Researcher: The binder covers a helical surface of an Hpt domain-containing protein from Candidatus Magnetobacterium casensis.

The target sequence is: MAFEEDDEVIATYIEETSDRLDEIEDTLLGIHRTSRQEQEALLHGIFRCAHSIKAGANLLNLKHIEAISHSMENVLQFFRQHRHLPDEDAVTVLLSAIDGIRDLLRDIRVGRTSNISPAGVVSIVERLNMLMGQLHKP

The starting nanobody, numbered sequentially rather than by an antibody scheme, is: QVQLQESGGGLVQAGGSLRLSCAASGSISSFNYLGWYRQAPGKQRELVAVIVNGVIIYADSVKGRFTISRDNAKNTVYLQMDSLRPEDTAVYYCNAIRTGPTFSQYWGQGTQVTVSS

Here is the predicted structure of the unmutated complex.
């Protein structure tokens, strides 16, 4: 019973997180074509998606997903707070973070660690942190 | 400015142990990224172990043999290295990042670890 509930919870998390990542990606690729009025709601929405991914990863002790999603959330919070759209470089870094989480979800589903290494996870986190450094420059 | 100073490197036989220390000149409690990297001659710098946002991540090649830890009271990050192998021979670097209102990144100068067979 407890063993079966853990499997169902993890499977649900994978499915919901895949949907949230698709939403973040679609928004990042299309937000420049939306009205100024729509952009605030879209930035808030993708921030909430990243927050939900991080919270679920924390609850389920998925450390690598938590590390990436925490740093991704910080970047998305910056854009939401300053009402600034991410430029091409920021989008590229955010998309690679999304792909990193997708690789981690795939590894959980198949029980392997062949899609992304610990070094790959840290590299993504480093790039998100470096982006935060650039964003805070006057 | 925070300065990072590594110590504890040296020559050790395979199967032996070393403990590296990275002493910071200021508080490390506000750093959200603390870690160890290494670089062998002719190779690119590679991850060894990091503590990022409270999460510990190890490279596959050292998992189970190395342990990273921090002591905020002493402003020091440690790397306990057990079951050392010749392929662990490298210069080990300490790295710290703070991403709060002001971004800061620091590297130490490195400490040599040599593992003989």
């Amino acid at each position: 019973m407890a063993f079966e509930e853990d499997d169902e919870v993890i499977a649900t998390y994978i499915e919901e997180t895949s949907d949230r990542l698709d939403e973040i990606e679609d928004t990042l690729l299309g937000i420049h074509r939306t009205s100024r009025q729509e952009q605030e709601a879209l930035l808030h929405g993708i921030f909430r998606c990243a927050h939900s991914i991080k919270a679920g990863a924390n609850l389920l002790n998925l450390k690598h997903i938590e590390a990436i999603s925490h740093s991704m959330e910080n970047v998305l919070q910056f854009f939401r707070q300053h009402r600034h759209l991410p430029d091409e470089d920021a989008v590229t870094v955010l998309l690679s973070a999304i792909d990193g989480i997708r690789d981690l979800l795939r590894d959980i589903r198949v029980g392997r660690t062949s899609n992304i290494s610990p070094a790959g996870v840290v590299s993504i986190v480093e790039r998100l942190n470096m982006l935060m450094g650039q964003l805070h420059k006057p | 400015q925070v300065q990072l100073q590594e110590s504890g490197g040296g020559l050790v036989q395979a199967g032996g142990s070393l403990r590296l220390s990275c002493a910071a000149s200021g508080s490390i409690s506000s750093f959200n990224y603390l870690g160890w990297y290494r670089q062998a001659p002719g190779k690119q710098r590679e991850l060894v172990a990091v503590i990022v946002n409270g999460v510990i991540i190890y490279a596959d090649s050292v998992k189970g043999r190395f342990t990273i830890s921090r002591d905020n009271a002493k402003n020091t990050v440690y790397l306990q290295m057990d079951s050392l192998r010749p392929e662990d021979t490298a210069v080990y670097y300490c790295n710290a990042i703070r991403t709060g209102p002001t971004f800061s990144q620091y590297w130490g100068q490195g400490t040599q670890v040599t593992v003989s067979s």

Modeller: All structures and changes in binding here are computed, not measured. The starting design has no reliably placed pose.

Researcher: The first candidate combines Y58I in the binder's CDR2 with F103L in CDR3, so neither old residue has known contacts. What happens?

Modeller: Predicted binding is weaker. Replacing both aromatic rings with aliphatic side chains leaves the pose unresolved, so contacts offer no explanation.

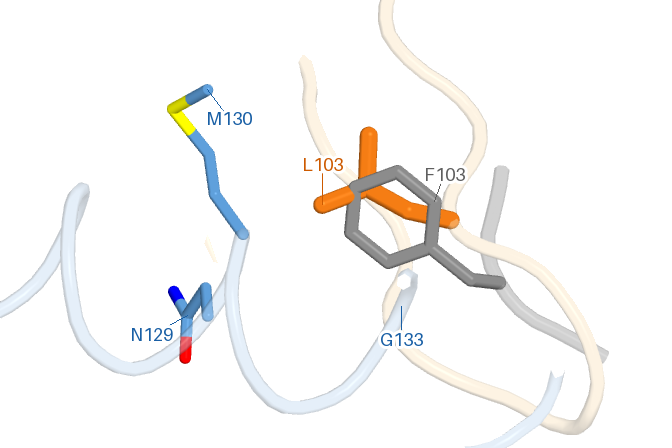
F103L near target N129, M130 and G133, with the old side chain gray, the new one orange and target residues blue. In every panel, a dashed line is a polar contact in that particular model; the description keeps to bonds found in a majority of the models.

Researcher: What about F103Y alone?

Modeller: Predicted affinity rises sharply, making this the working design. A pose emerges with Y103 against target N129, M130 and G133. The added hydroxyl may suit this partly polar patch while the ring provides packing.

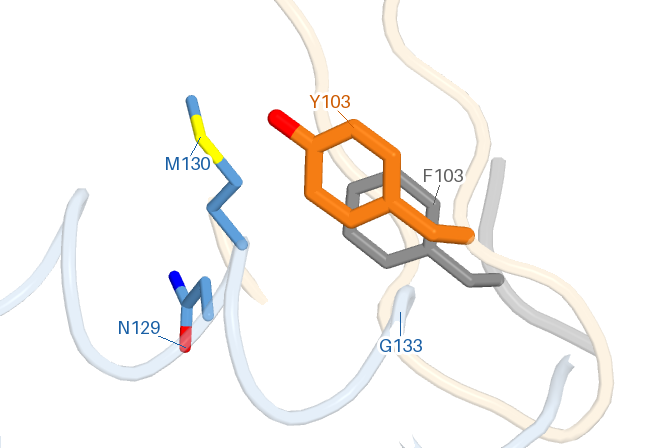
F103Y with target N129, M130 and G133.

Researcher: In CDR2, I57 rests against target H64, P118 and V122. How does I57L fare?

Modeller: It is predicted to impair binding severely, and the pose becomes uncertain. Leucine is similarly hydrophobic, so its different branching may fit poorly in this design.

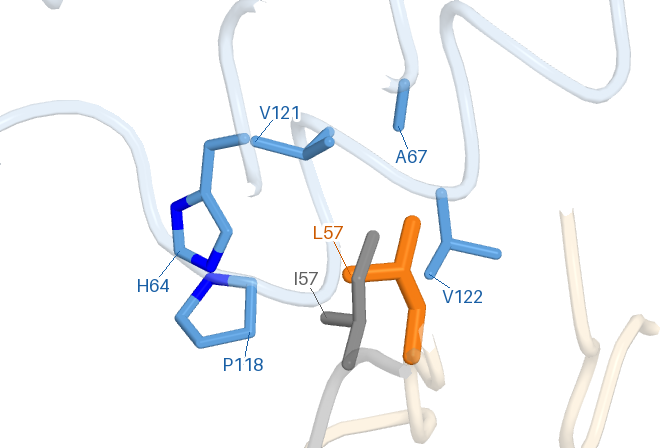
I57L with target H64, A67, P118, V121 and V122.

Researcher: Y33 in CDR1 packs against target V122 and E126 and hydrogen-bonds to E126. And with Y33I?

Modeller: Predicted binding is much weaker. I33 touches only E126 and cannot hydrogen-bond through its side chain. Binder Y37 also loses its bond to E126, while Y103 gains one but leaves N129 and G133. Binder V52 reaching V122 apparently does not compensate.

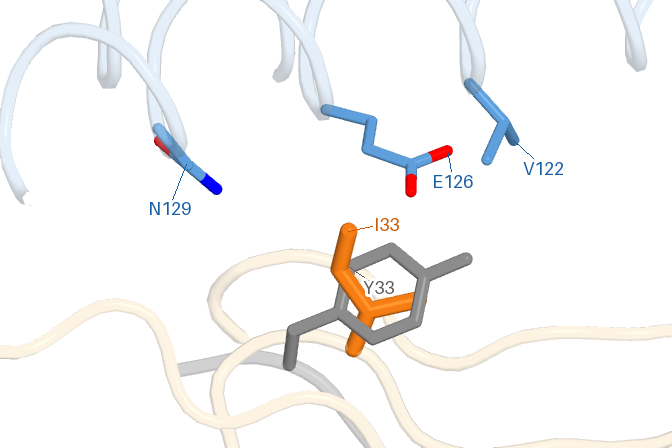
Y33I with target V122, E126 and N129.

Researcher: Next come N53Q, T99S and P101Q together. N53 touches target H70 and hydrogen-bonds to S71; in CDR3, T99 meets N129 and P101 grazes H136.

Modeller: Predicted affinity falls steeply. Q53 hydrogen-bonds to H70 instead of S71, S99 adds a bond to the N129 backbone, and Q101 still grazes H136. The longer amide at 53 may fit less well, but no substitution is isolated.

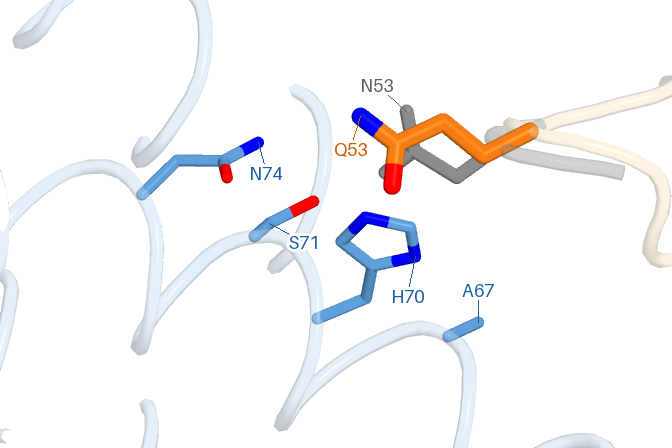
N53Q with target A67, H70, S71 and N74.

Researcher: What if Y33N and I57Y replace the residues touching target E126, V122, H64 and P118?

Modeller: The pair is predicted to impair binding greatly, leaving no dependable pose. Less hydrophobic surface at 33 or crowding at 57 could be responsible.

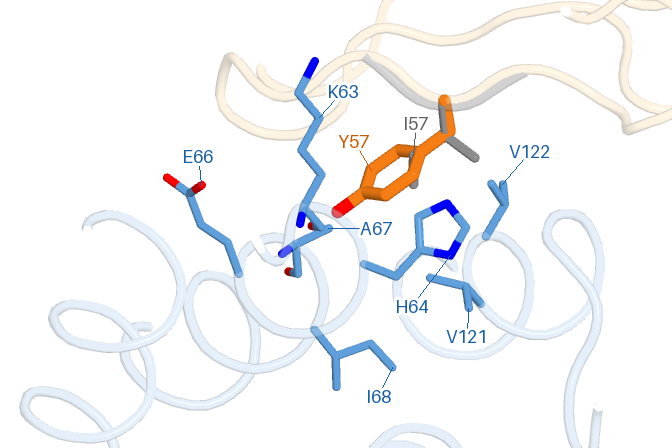
I57Y laid onto the earlier design's pose, with target K63, H64, E66, A67, I68, V121 and V122.

Researcher: T99 lies against target N129. What does T99L do?

Modeller: Predicted binding is far weaker, with no clear pose. A larger, nonpolar side chain may be awkward beside that amide.

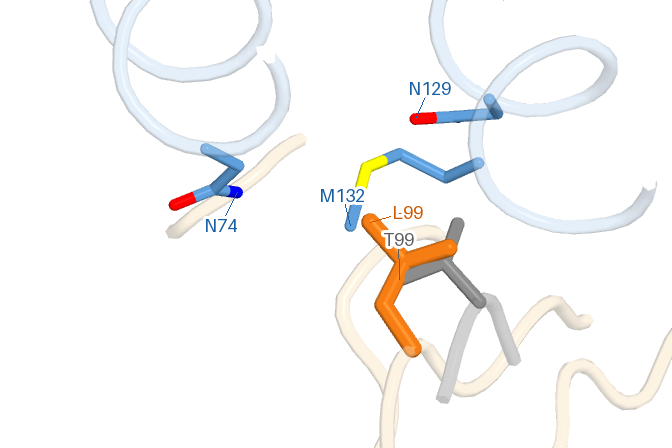
T99L with target N74, N129 and M132.

Researcher: Y58 only brushes target P118. How about Y58H?

Modeller: Predicted affinity falls. H58 brushes P118 too, so the contacts do not explain it.

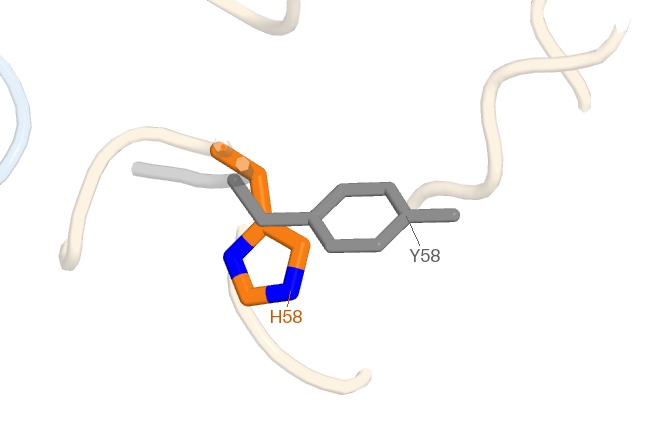
Y58H, with no target residue close enough to draw.

Researcher: And Y58D with P101K, putting charges where the binder skims target P118 and H136?

Modeller: Together they are predicted to impair binding. Both contacts remain marginal. Binder N53 gains a hydrogen bond to the A67 backbone, and the G100 backbone gains one to H136, so the cause is unclear.

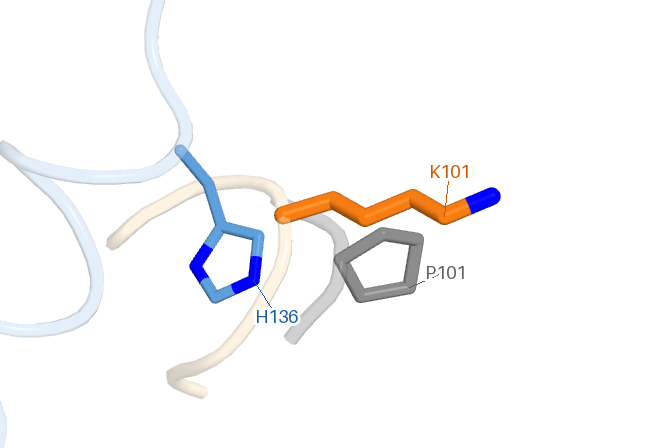
P101K with target H136.

Researcher: G100 in CDR3 has no lasting contact with the target. What comes of G100D?

Modeller: Predicted binding is stronger, and the substitution joins the working design. D100 makes no lasting contact either, but binder N53 gains a hydrogen bond to the A67 backbone. That bond also appears in the previous candidate, so the benefit may lie elsewhere, perhaps in loop shape.

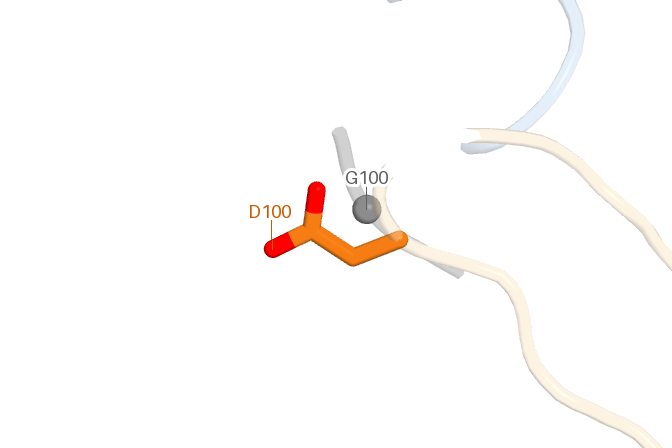
G100D, with no target residue near enough to show.

Researcher: T99 meets target N129, and P101 skims H136. What about T99S with P101G?

Modeller: Predicted affinity rises, and both are kept. S99 has no steady contact and G101 still skims H136. Binder I97 now meets N129, while Y103 trades M130 for M132. Smaller residues and a freer backbone may let CDR3 resettle, though their contributions cannot be separated.

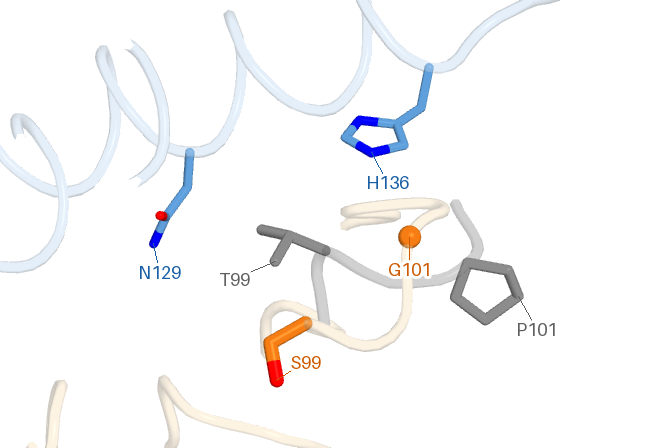
T99S and P101G with target N129 and H136.

Researcher: I56 in CDR2 makes glancing contact with target K63. And I56P?

Modeller: It is predicted to impair binding. P56 loses that contact, and binder I97 leaves N129, although V52 gains V125. Proline may constrain the backbone unfavorably.

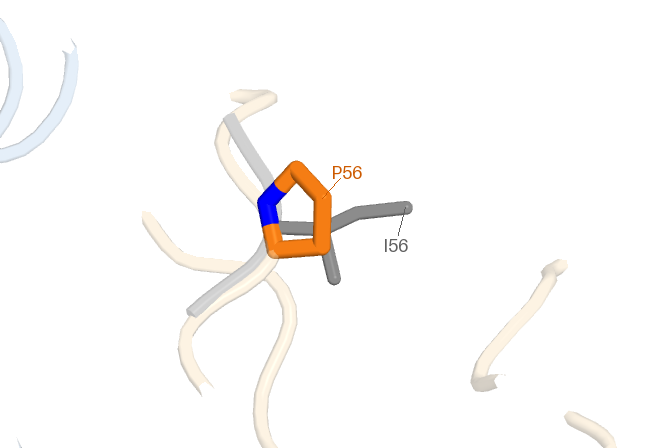
I56P, with no target residue within drawing range.

Researcher: Now I57V, Y58V and A59V. I57 contacts target H64, P118 and V122, while the other two hardly reach P118.

Modeller: Predicted affinity drops substantially. V57 keeps P118 and V122 but loses H64, V58 and V59 stay peripheral, and binder V52 gains V125. Valine may be too short at 57, though any of the three could contribute.

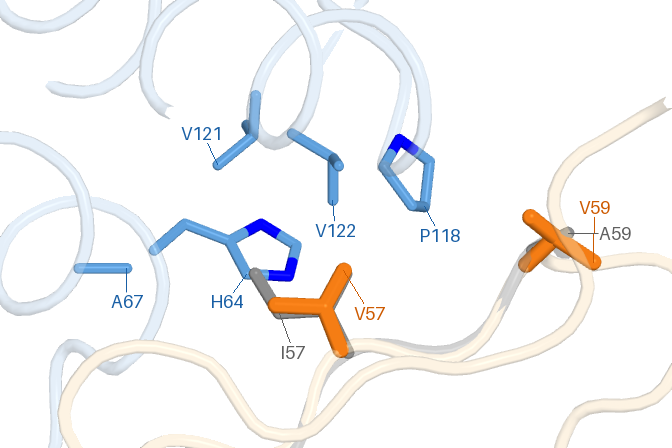
I57V and A59V with target H64, A67, P118, V121 and V122.

Researcher: What of N53R, I57L and Y58T? N53 touches target H70 and bonds to S71 and the A67 backbone, I57 meets H64, P118 and V122, and Y58 brushes P118.

Modeller: Predicted binding is much weaker, and no convincing pose remains. Arginine may be too long for asparagine's hydrogen bonds, but the other substitutions cloud that inference.

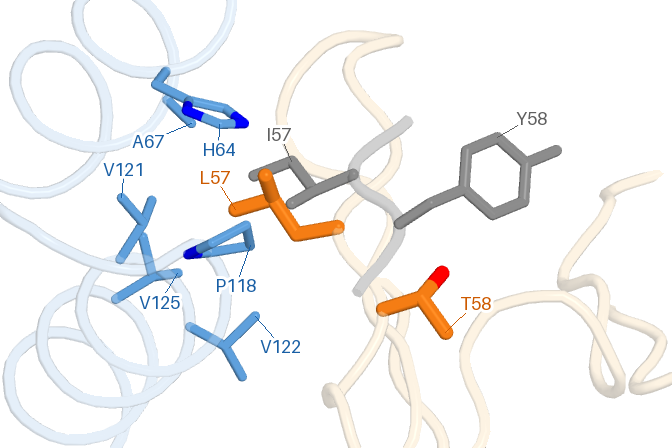
I57L and Y58T with target H64, A67, P118, V121, V122 and V125.

Researcher: How about Y33I, I57L and Q105N? Y33 contacts target V122 and bonds to E126, I57 meets H64, P118 and V122, and Q105 in CDR3 grazes E126 and M130.

Modeller: The combination is predicted to improve binding and becomes the working design. I33 packs against V122, V125 and E126, L57 against K63, H64, P118 and V121, and N105 hydrogen-bonds to E126. Binder N32 gains a bond to N129, and V52 meets A67 and V125. Lost are Y37's bond to E126 and the contacts of D60 with P118 and I97 with N129.

Y33I and I57L each sharply lower predicted affinity alone in an earlier background. Here they may repack together while N105 replaces tyrosine's hydrogen bond, or the altered CDR3 may accommodate them.

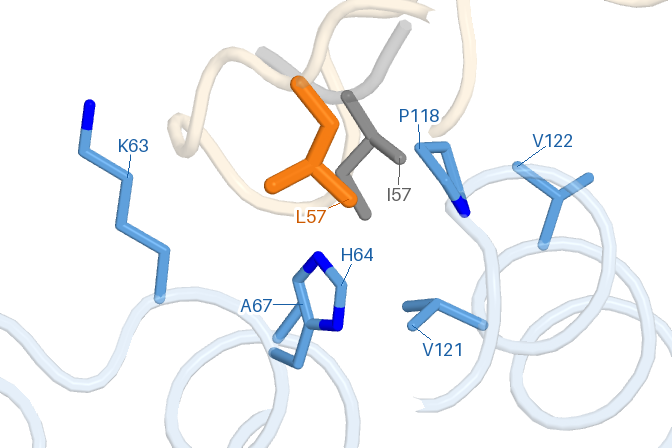
I57L with target K63, H64, A67, P118, V121 and V122.

Researcher: Y58 still just brushes target P118. What does Y58S do?

Modeller: Predicted binding is essentially unchanged, and the working design keeps Y58. S58 makes the same faint contact, suggesting the ring matters little in this background.

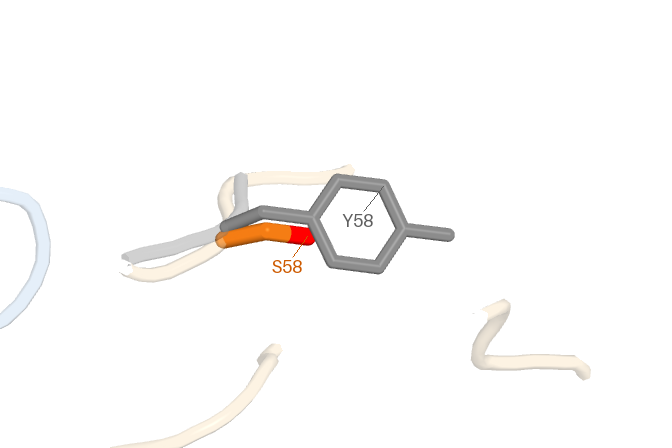
Y58S, with no target residue close enough to appear.

Researcher: Which design is best overall?

Modeller: The one carrying Y33I, I57L, T99S, G100D, P101G, F103Y and Q105N, with a confidently modelled interface and far stronger predicted binding than the start.

Its sequence is: QVQLQESGGGLVQAGGSLRLSCAASGSISSFNILGWYRQAPGKQRELVAVIVNGVILYADSVKGRFTISRDNAKNTVYLQMDSLRPEDTAVYYCNAIRSDGTYSNYWGQGTQVTVSS

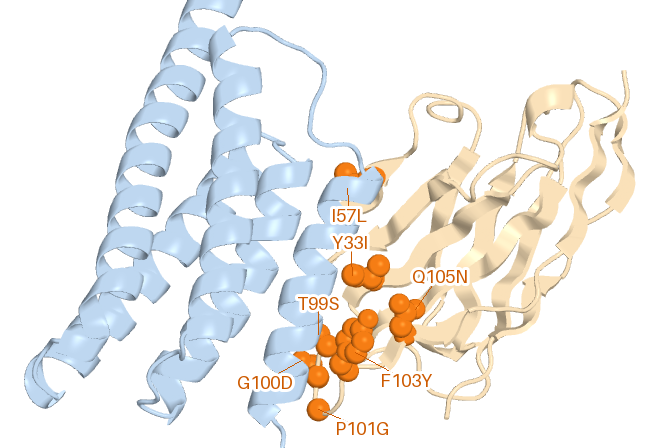
The final complex, target pale blue and binder pale orange, with side chains that differ from the start as orange spheres.

Researcher: What does this target want from a binder?

Modeller: The predictions favor aliphatic side chains at binder positions 33, 47, 50, 52 and 57, covering target A67, P118, A119, V121, V122 and V125. Short amides supply hydrogen bonds: N53 to S71 and the A67 backbone, N32 to N129, and N105 to E126. Tyrosine at 103 both bonds to E126 and packs against N129 and M130. Position 99, which meets N129 in the final model, appears to suit a small polar residue.

The predictions argue against leucine at 99, proline at 56 and, less certainly, longer side chains at 53. They favor I33 and L57 only in combination with the other changes, so a substitution should be judged alongside its neighbors.